# Antibody contacts with a bacterial HMA domain-containing protein

The target, a bacterial HMA domain-containing protein: MLDEFRLRADSLEFRGGWYNAAMTLVEVTYELQSPLTEQQLRHLGEFANTYGLRRFRIDESKKQLSFEYDASRLRETQVAHALGQARIAVARKVN

The starting antibody Fv, with its heavy chain (HC) and light chain (LC) each numbered sequentially: VH: EVKLDETGGGLVQPGRPMKLSCVASGFSITNKYMNWVRQSPEKGLEWVAQIAIQYFKYETYYSDSVKGRFTISRDDSKSSVYLQMNNLRAEDMGIYYCTSDQFSITYWGQGTLVTVSA VL: DVVMTQTPLSLPVSLGDQASISCRSSQSVQDDLGSTYLHWYLQKPGQSPKLLIYKVSKRFSGVPDRFSGSGSGTDFTLKISRVEAEDLGVYFCSQDNNKPYTFGGGTKLEIK

Structure prediction before any mutation:
């Protein structure tokens, strides 16, 4: 188990209970076959809001879409399902 | 806490410019479309402008009533959105809200009042 | 432009009553993937609008289950099963499938 060192500063202080449940933050990255459309981004935004994704990131130069999420609460299969529902064409999983 | 804070409103004479600012805190705006929406007694809630994300080259969209007079912009490094309003008219009067899209307009600021009076 | 028509304009109720608010769009607000972008907002006195229901029937985080949305095509309804004092204010429907994004004229929920 790789917990971070607890940091304390007036502006950046982590208090007791900063991880009430063990969070397992993971990032999955997919290479896209084609650029995202506004409609596809919109469907990703709904998925992120519904399931409390930490964030997603788009790298246009690498044609990559990355998701950061808590693996104790969300499975990669649910992420892949959201891509399918938005009809996002994935070339491959990068990591 | 998610927060959008608008500033820059006030009293302005017709034909004069005004610039609104909006600062986001508690979340990142980098992957969010941002809008200005205004509210007046005469027209109710009225969408004014939108700016897309970097992936879509920050493309901008305007209602016909403001096109050519208003300019929306953003600075993601400052978590900020702006509305430059030129040649203000009486019909532009109202409360201006900065809003953030996840998939639809989800978060609203508290608004800044724009009064246009001769 | 998509015109959003709300009825009634004013809805007086007693606490504990059921309330029903209608919204009609002048055209479909459904996208090519089958999502219908019809939303409901509540603006309490002295506050900005807050998201209540999105995509017809989905409650936003923290919204009590006494709020429900329904509808299809161009006819949509918001229901409140048992009105509480905190529910008073102006309700707006909206569409954001087509630009310009448009809002209904509002329905004021108020005490009889």
């Amino acid at each position: 188990m790789l917990d971070e060192f607890r940091l304390r500063a007036d502006s950046l202080e982590f208090r007791g209970g900063w991880y009430n449940a063990a969070m397992t933050l993971v990032e999955v990255t997919y290479e896209l076959q084609s650029p995202l459309t506004e409609q596809q981004l919109r469907h990703l935004g709904e998925f992120a809001n519904t399931y409390g994704l930490r964030r997603f990131r788009i790298d246009e130069s690498k044609k990559q879409l990355s998701f950061e999420y808590d693996a104790s609460r969300l499975r990669e299969t649910q992420v892949a399902h959201a891509l399918g529902q938005a009809r996002i064409a994935v070339a491959r999983k990068v990591n | 806490e998610v927060k959008l804070d608008e500033t820059g409103g006030g009293l302005v004479q017709p034909g004069r410019p005004m610039k609104l600012s909006c600062v986001a805190s508690g979340f990142s705006i980098t992957n969010k479309y941002m809008n200005w929406v205004r509210q007046s007694p005469e027209k109710g809630l009225e969408w004014v402008a939108q700016i897309a994300i970097q992936y879509f080259k920050y493309e901008t969209y305007y209602s016909d009533s403001v096109k050519g007079r208003f300019t929306i912009s953003r600075d993601d490094s400052k978590s900020s959105v702006y509305l430059q309003m030129n040649n203000l008219r009486a019909e532009d009067m109202g409360i201006y809200y900065c809003t953030s899209d996840q998939f639809s307009i989800t978060y609203w600021g508290q608004g800044t009042l724009v009064t246009v009076s001769a | 432009d998509v015109v959003m028509t709300q009825t009634p304009l004013s809805l007086p109720v007693s606490l504990g009553d059921q309330a029903s608010i209608s919204c009609r769009s002048s055209q479909s607000v459904q996208d090519d993937l089958g999502s219908t972008y019809l939303h409901w907002y509540l603006q309490k006195p002295g506050q900005s609008p807050k998201l209540l229901i999105y995509k017809v029937s989905k409650r936003f985080s923290g919204v009590p289950d006494r709020f429900s949305g329904s509808g299809s095509g161009t006819d949509f309804t918001l229901k409140i099963s048992r009105v509480e004092a905190e529910d008073l204010g102006v309700y707006f429907c909206s569409q954001d499938n087509n630009k310009p994004y448009t809002f209904g004229g509002g329905t004021k929920l108020e005490i009889k």

All structures and binding effects described here are computed estimates that only experiments could confirm.

## HC loop H2 and LC loop L1

The first step was HC Thr30Ser/Tyr55Phe. HC Thr30 had no stable contact, while HC Tyr55 lay against target Pro35, Leu36, Ile58 and Glu60 and hydrogen-bonded to the Leu36 backbone. The pair ranked better and became the running best. HC Phe55 gave up that bond and settled against target Leu12, Ile58 and Glu60, while HC Phe103 gained target Phe14 and Leu41. This nonpolar packing may have helped, though neither substitution was tested alone.

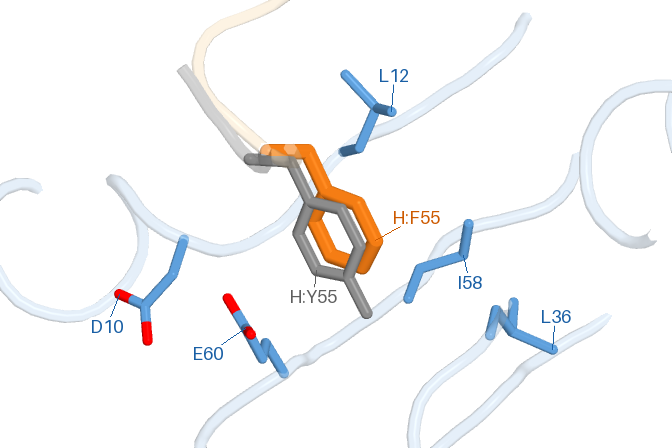
HC Tyr55Phe near target Leu12, Leu36, Ile58 and Glu60, with the old side chain overlaid in gray, the new one in orange and target residues in blue. Throughout, dashed lines are the polar contacts of just the one model drawn; a bond that most other predictions lack is treated as absent in the text.

Step 2 tried LC Asp31Ala/Leu33Met. LC Asp31 hydrogen-bonded to target Gln39 and His43, and LC Leu33 touched both, along with Ala86 and Arg87. Predicted affinity fell sharply. The variant could not be placed reliably, so its contacts are unknown, but alanine cannot make the aspartate's side-chain hydrogen bonds.

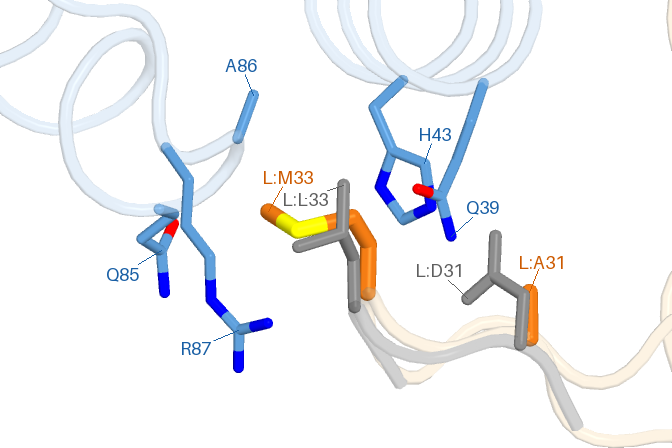
LC Asp31Ala/Leu33Met overlaid on the earlier pose, near target Gln39, His43, Ala86 and Arg87.

Step 3 combined HC Gln54Arg with LC Lys99Arg. The old residues only grazed target Ala9 and Glu38, respectively. This variant scored above the running best and replaced it. HC Arg54 hydrogen-bonded to the backbone of target Ala9 and Ser11, and LC Arg99 formed a salt bridge with target Glu38. Arginine's reach and multiple hydrogen-bond donors plausibly suited both sites.

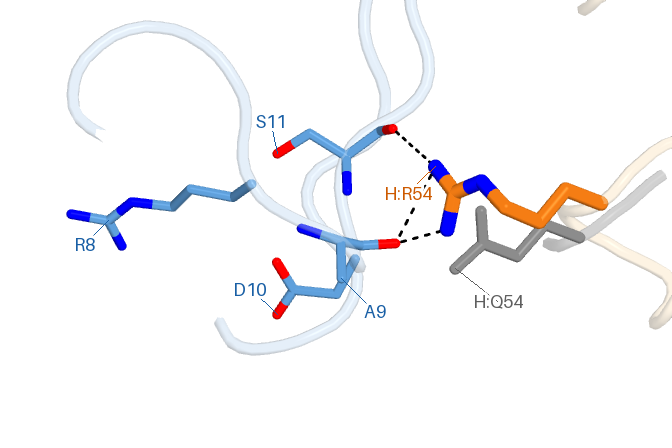
HC Gln54Arg beside target Arg8, Ala9, Asp10 and Ser11.

## Around target Glu38 to Glu46

Step 4 made HC Phe103Tyr/Ser104Thr. HC Phe103 contacted target Phe14, Leu41, Arg42, Gly45, Glu46 and Phe56, with a backbone bond to Asn49, while HC Ser104 hydrogen-bonded to target Glu46. The pair was predicted to be strongly deleterious. HC Tyr103 left the hydrophobic residues for target Glu46 and Asn49, keeping a backbone bond to Arg42, and HC Thr104 lost the serine's bond. Either loss could have contributed.

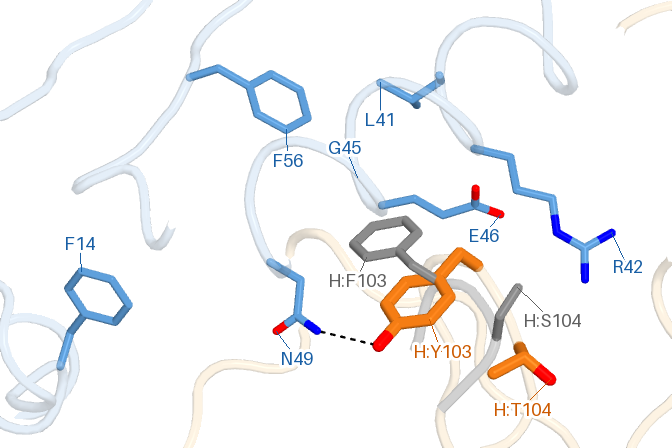
HC Phe103Tyr/Ser104Thr among target Phe14, Leu41, Arg42, Glu46 and Asn49.

Next came LC Leu33Tyr/Tyr37His. LC Leu33 occupied its site by target Gln39 and Ala86, while LC Tyr37 rested on target Arg42 and hydrogen-bonded to His43 and Glu46. The design ranked far worse. With no dependable pose, crowding at LC 33 and shorter reach at LC 37 remain conjectures.

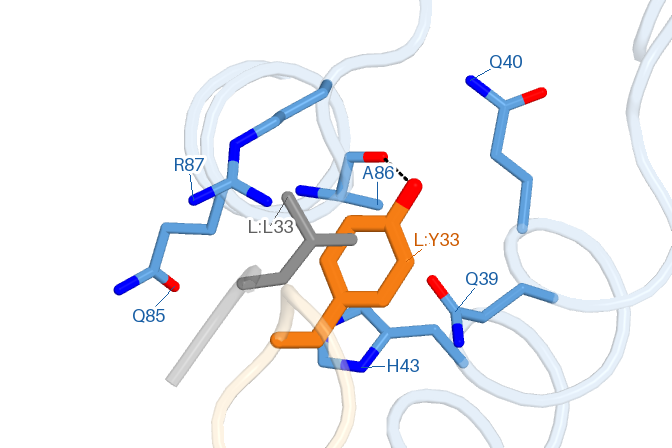
LC Leu33Tyr near target Gln39, His43, Ala86 and Arg87.

Step 6 paired HC Tyr33Leu with LC Lys58Arg. HC Tyr33 touched and hydrogen-bonded to target Glu38, whereas LC Lys58 only brushed target Thr50. Predicted affinity fell. HC Leu33 scarcely reached Glu38. LC Arg58 gained a salt bridge with target Glu46, but HC Ser104 lost its bond to that residue and LC Tyr37 its bond to target His43. The new ion pair may have displaced existing interactions.

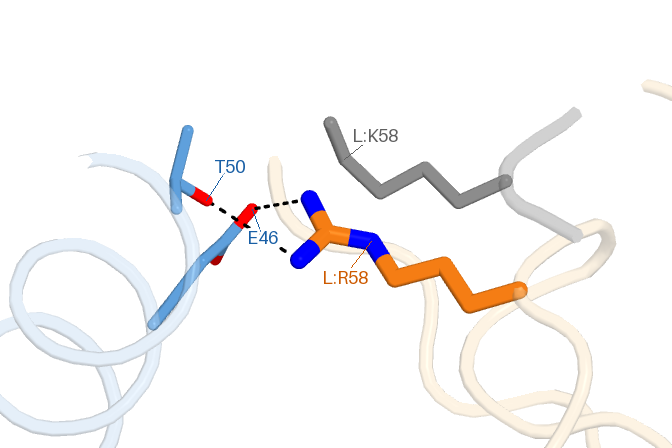
LC Lys58Arg near target Glu46 and Thr50.

In step 7, HC Phe103Val and LC Leu33Ile replaced the ring beside target Phe14 and Leu41 and the leucine beside target His43. The variant scored far below the running best. LC Ile33 kept the leucine's partners and added target Gln40, but HC Val103 made only a backbone bond to target Arg42. HC Ser104 and LC Asp31 each lost a hydrogen bond, so the cost may have been spread across several loops.

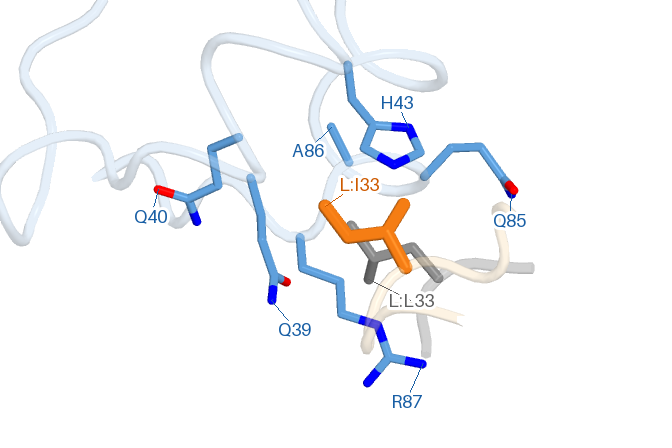
LC Leu33Ile among target Gln39, Gln40, His43, Ala86 and Arg87.

## HC positions 54 to 56 and their partners

Step 8 introduced HC Arg54Gln/Phe56Tyr. HC Arg54 bonded to the backbone of target Ala9 and Ser11, and HC Phe56 covered target Thr37, Glu38 and Leu41. The pair was predicted to diminish binding greatly. HC Gln54 held no lasting contact. HC Tyr56 bonded to the backbone of target Leu36 and Thr37, but the pose moved and HC Phe103 lost target Phe14 and Leu41. The new bonds apparently could not compensate.

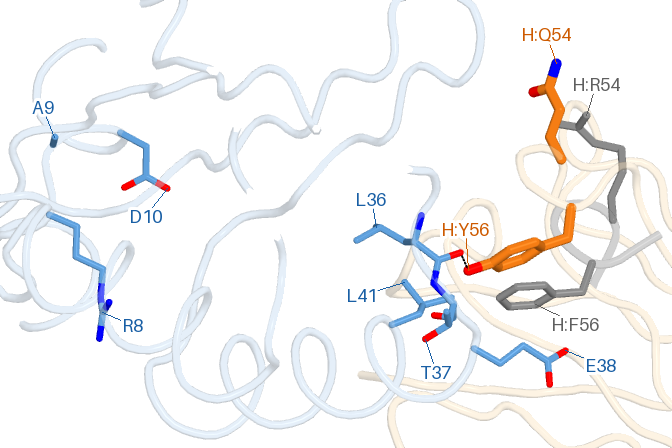
HC Arg54Gln/Phe56Tyr near target Ala9, Leu36, Thr37, Glu38 and Leu41.

Step 9, HC Arg54Glu/Phe56Ala, altered the same backbone-binding arginine and Leu41-facing ring. It ranked far worse. Neither new residue engaged the target steadily, and the pose shifted, again drawing HC Phe103 off target Phe14 and Leu41. Glutamate cannot donate hydrogen bonds to backbone carbonyls and alanine offers little surface, so both probably hurt.

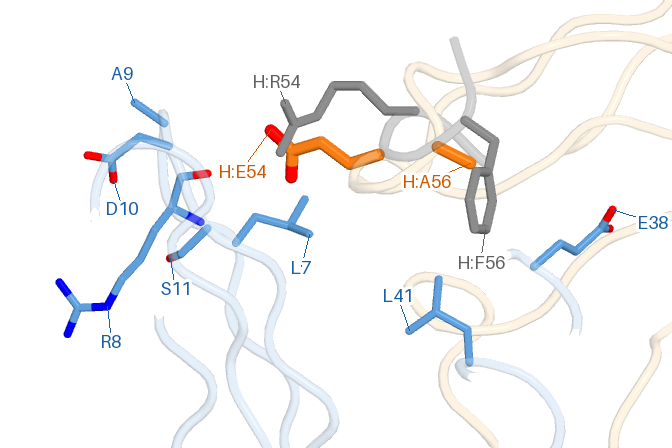
HC Arg54Glu/Phe56Ala near target Ala9, Ser11, Glu38 and Leu41.

Step 10, HC Phe56Tyr/Phe103Lys, changed two rings that both touched target Leu41. Predicted affinity dropped steeply, and the binding arrangement was uncertain. A charged lysine may have been a poor match for the hydrophobic surface around target Phe14, although the tyrosine could share the blame.

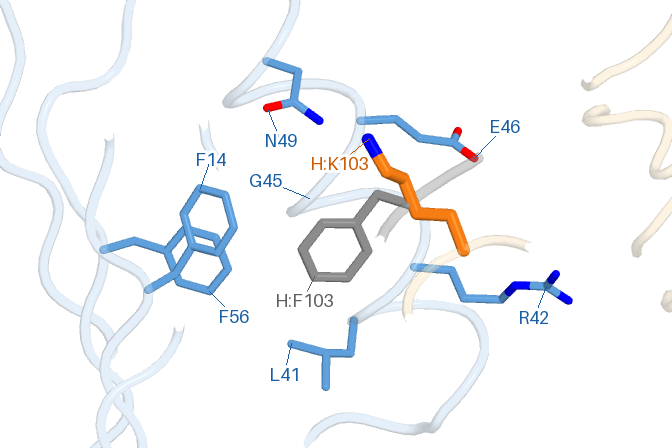
HC Phe103Lys near target Phe14, Leu41, Arg42 and Phe56.

Step 11 was HC Tyr33Ser/Phe55Tyr. HC Tyr33 hydrogen-bonded to target Glu38, and HC Phe55 touched target Leu12, Ile58 and Glu60. The pair was predicted to boost binding and became the running best. HC Ser33 made no stable contact. HC Tyr55 kept the phenylalanine's partners and regained target Pro35 and Leu36, including the backbone bond, while LC Ser35 gained a bond to target His43. Since step 1 had improved with the opposite exchange at HC 55, the hydroxyl's value may depend on its surroundings.

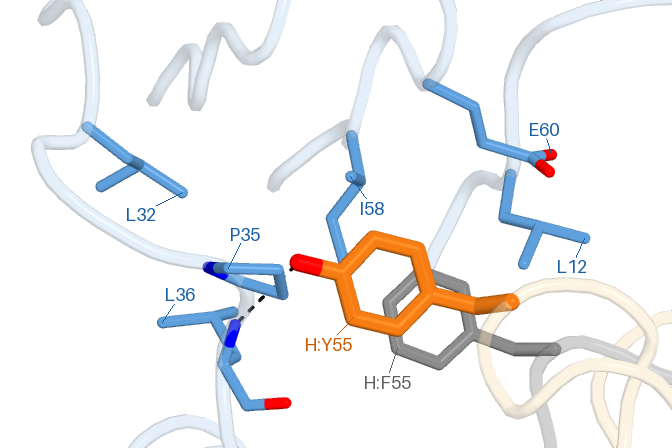
HC Phe55Tyr among target Leu12, Pro35, Leu36, Ile58 and Glu60.

Step 12 joined HC Tyr55Arg to LC Tyr37His. The HC tyrosine filled the site between target Leu12, Leu36 and Ile58, and the LC tyrosine now touched only target Arg42. The variant scored far below the running best. No trustworthy pose emerged, as in the earlier variant with LC His37, which casts suspicion on the histidine without isolating it.

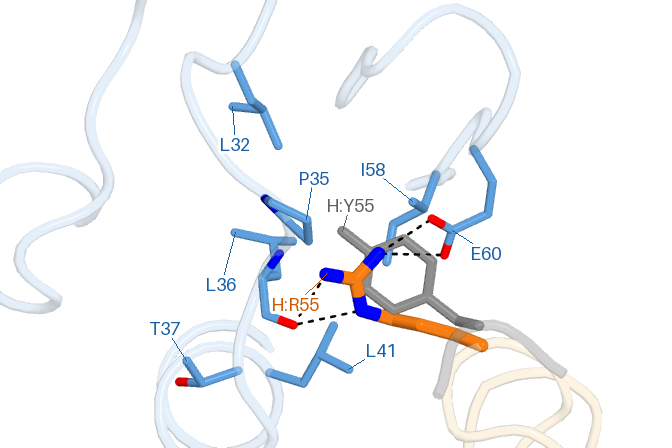
HC Tyr55Arg near target Pro35, Leu36, Ile58 and Glu60.

Step 13 put HC Tyr55Arg, at that same site, with LC Ser35Gly. LC Ser35 hydrogen-bonded to target His43 and Glu46. This design ranked worse. HC Arg55 kept target Leu12 and Leu36 but lost Pro35 and Ile58, and it took over a salt bridge that HC Arg54 had been making with target Glu60. LC Gly35 lost both bonds, and LC Arg99 its salt bridge. Swapping one ion pair for another probably did not repay these losses.

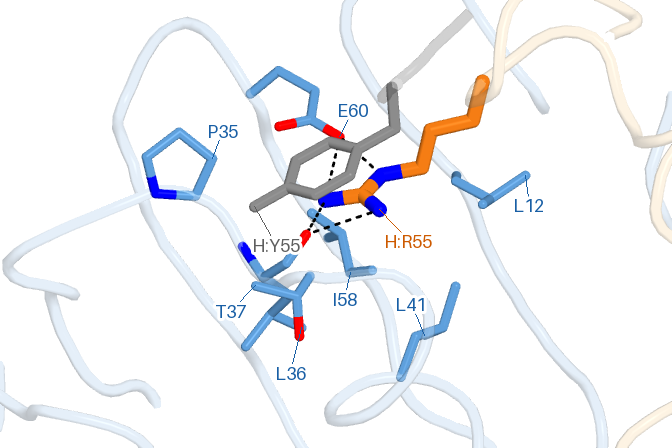
HC Tyr55Arg beside target Leu12, Leu36, Ile58 and Glu60.

## HC loop H3 and the flanking loops

Step 14 combined HC Phe103Val with LC Asp31Asn. HC Phe103 touched target Phe14, Leu41, Arg42, Gly45 and Phe56, while LC Asp31 touched target Gln39 and bonded to His43. The pair was predicted to be roughly neutral and was not kept. HC Val103 touched target Glu46 and made a backbone bond to Arg42, and LC Asn31 retained only Gln39. The contacts do not explain this tolerance, but valine alone seems an insufficient explanation for step 7.

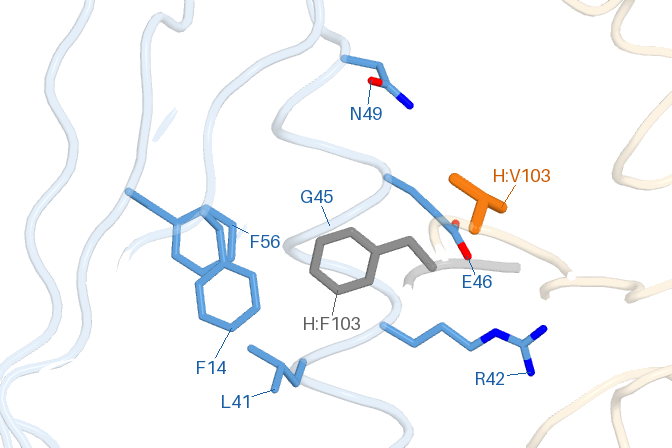
HC Phe103Val near target Phe14, Leu41, Arg42 and Glu46.

Step 15 tried HC Arg54Glu with LC Leu33Phe. The arginine held the target Ala9 and Ser11 backbone and Glu60, and the leucine touched target Gln39, His43, Ala86 and Arg87. Predicted affinity fell markedly. LC Phe33 preserved all the leucine's partners, whereas HC Glu54 had none. Charge reversal near target Glu60 was the likelier cause.

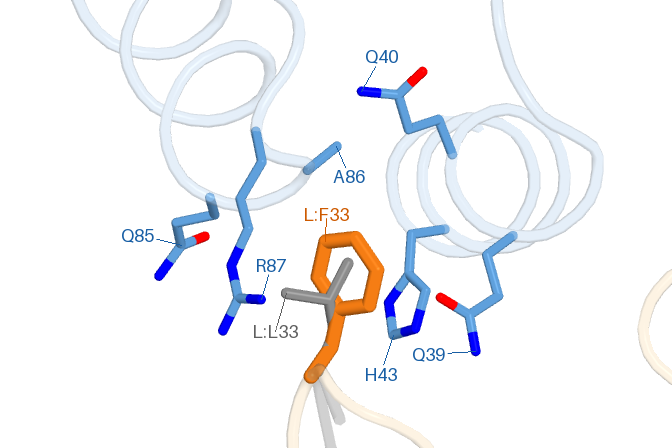
LC Leu33Phe among target Gln39, His43, Ala86 and Arg87.

In step 16, HC Gln102Ser/Phe103Tyr replaced two residues that touched target Phe14. The variant ranked about level with the running best, which stayed in place. Both positions lost Phe14, but HC Tyr103 kept target Leu41, Arg42 and Gly45 and added Glu46 and a backbone bond to Asn49. HC Ser104 regained its bond to target Glu46. Retaining Leu41 and that bond may explain the contrast with step 4.

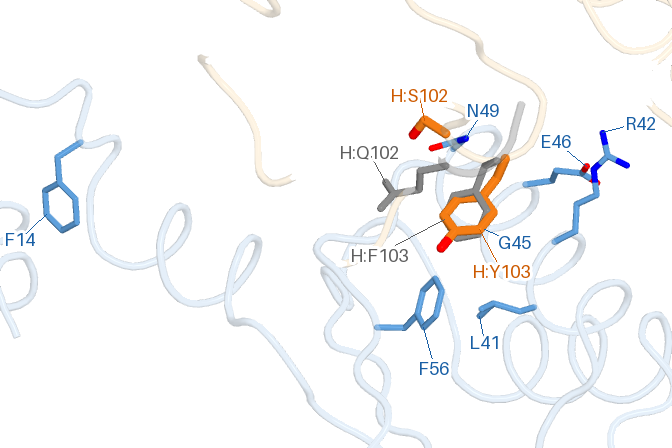
HC Gln102Ser/Phe103Tyr near target Phe14, Leu41, Arg42, Glu46 and Asn49.

Step 17, HC Tyr55Phe/Phe103Asn, changed the tyrosine bonded to target Leu36 and the ring against target Phe14 and Leu41. It was predicted to be highly deleterious. HC Phe55 lost the bond and target Pro35, and HC Asn103 engaged only target Gly45. Because earlier running bests had carried HC Phe55, the small, polar asparagine was the stronger suspect.

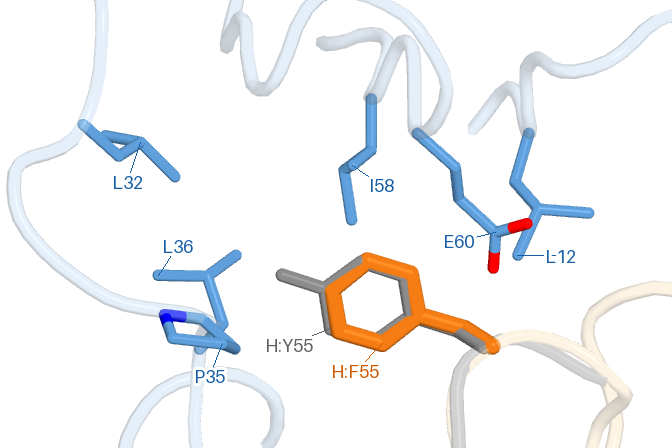
HC Tyr55Phe among target Leu12, Pro35, Leu36, Ile58 and Glu60.

Step 18 paired HC Phe56Ser with LC Leu33Phe. HC Phe56 covered target Thr37, Glu38 and Leu41, and LC Leu33 lay by target His43 and Ala86. The variant scored below the running best. LC Phe33 again kept the leucine's partners, although LC Ser35 lost its His43 bond, as in step 15. HC Ser56 hardly reached Leu41, so lost aromatic packing probably contributed.

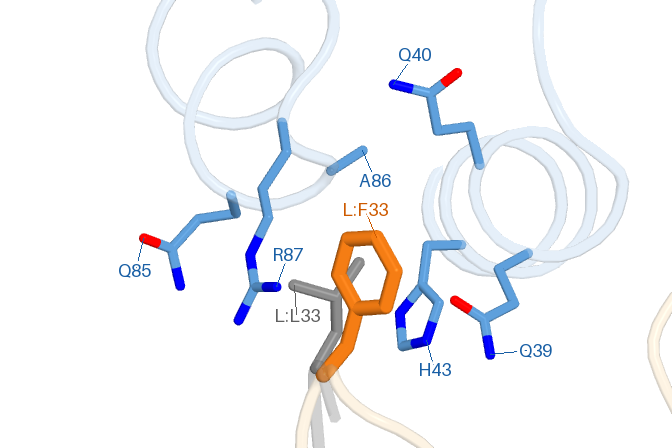
LC Leu33Phe beside target Gln39, His43, Ala86 and Arg87.

## The whole interface

The overall best came from step 11 and carried HC Thr30Ser/Tyr33Ser/Gln54Arg and LC Lys99Arg, with HC Tyr55 restored. It ranked far better than the start, and its interface was predicted with confidence.

Its sequence: VH: EVKLDETGGGLVQPGRPMKLSCVASGFSISNKSMNWVRQSPEKGLEWVAQIAIRYFKYETYYSDSVKGRFTISRDDSKSSVYLQMNNLRAEDMGIYYCTSDQFSITYWGQGTLVTVSA VL: DVVMTQTPLSLPVSLGDQASISCRSSQSVQDDLGSTYLHWYLQKPGQSPKLLIYKVSKRFSGVPDRFSGSGSGTDFTLKISRVEAEDLGVYFCSQDNNRPYTFGGGTKLEIK

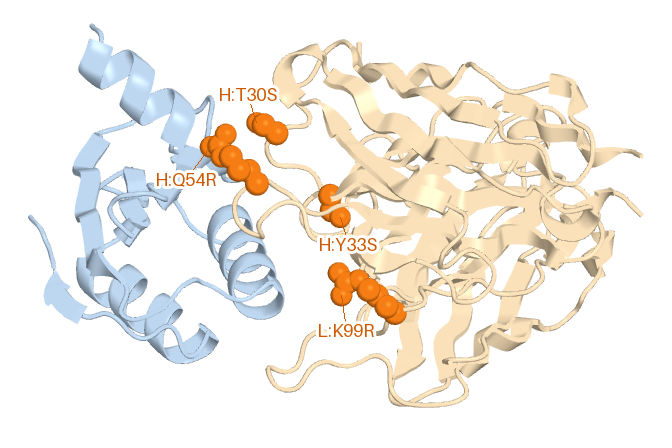
The final complex, with the target in pale blue, the binder in pale orange and side chains that differ from the start as orange spheres.

Because substitutions came in pairs, preferences at single positions are inferences. The predictions favored aromatic rings over the target's hydrophobic surface: HC Tyr55 against Leu12, Pro35, Leu36 and Ile58, HC Phe56 against Leu41, and HC Phe103 against Phe14 and Leu41. Phenylalanine also served at HC 55, and HC 103 tolerated valine or tyrosine in some combinations.

Around these rings, they favored complementary charges. HC Arg54 met target Glu60 and the Ala9 and Ser11 backbone, LC Arg99 met target Glu38, LC Lys55 met target Glu46, and LC Asp96 met target Arg42. Along the target helix, they favored keeping LC Leu33 and LC Tyr37 for packing, with polar LC Asp31 and LC Ser35 for hydrogen bonds near His43.

The predictions argued against replacing HC Arg54, especially with an acid, and against giving up HC Phe56. They also disfavored variants with arginine at HC 55, lysine or asparagine at HC 103, or histidine at LC 37. A new salt bridge or hydrogen bond was not enough when existing contacts were lost along with it.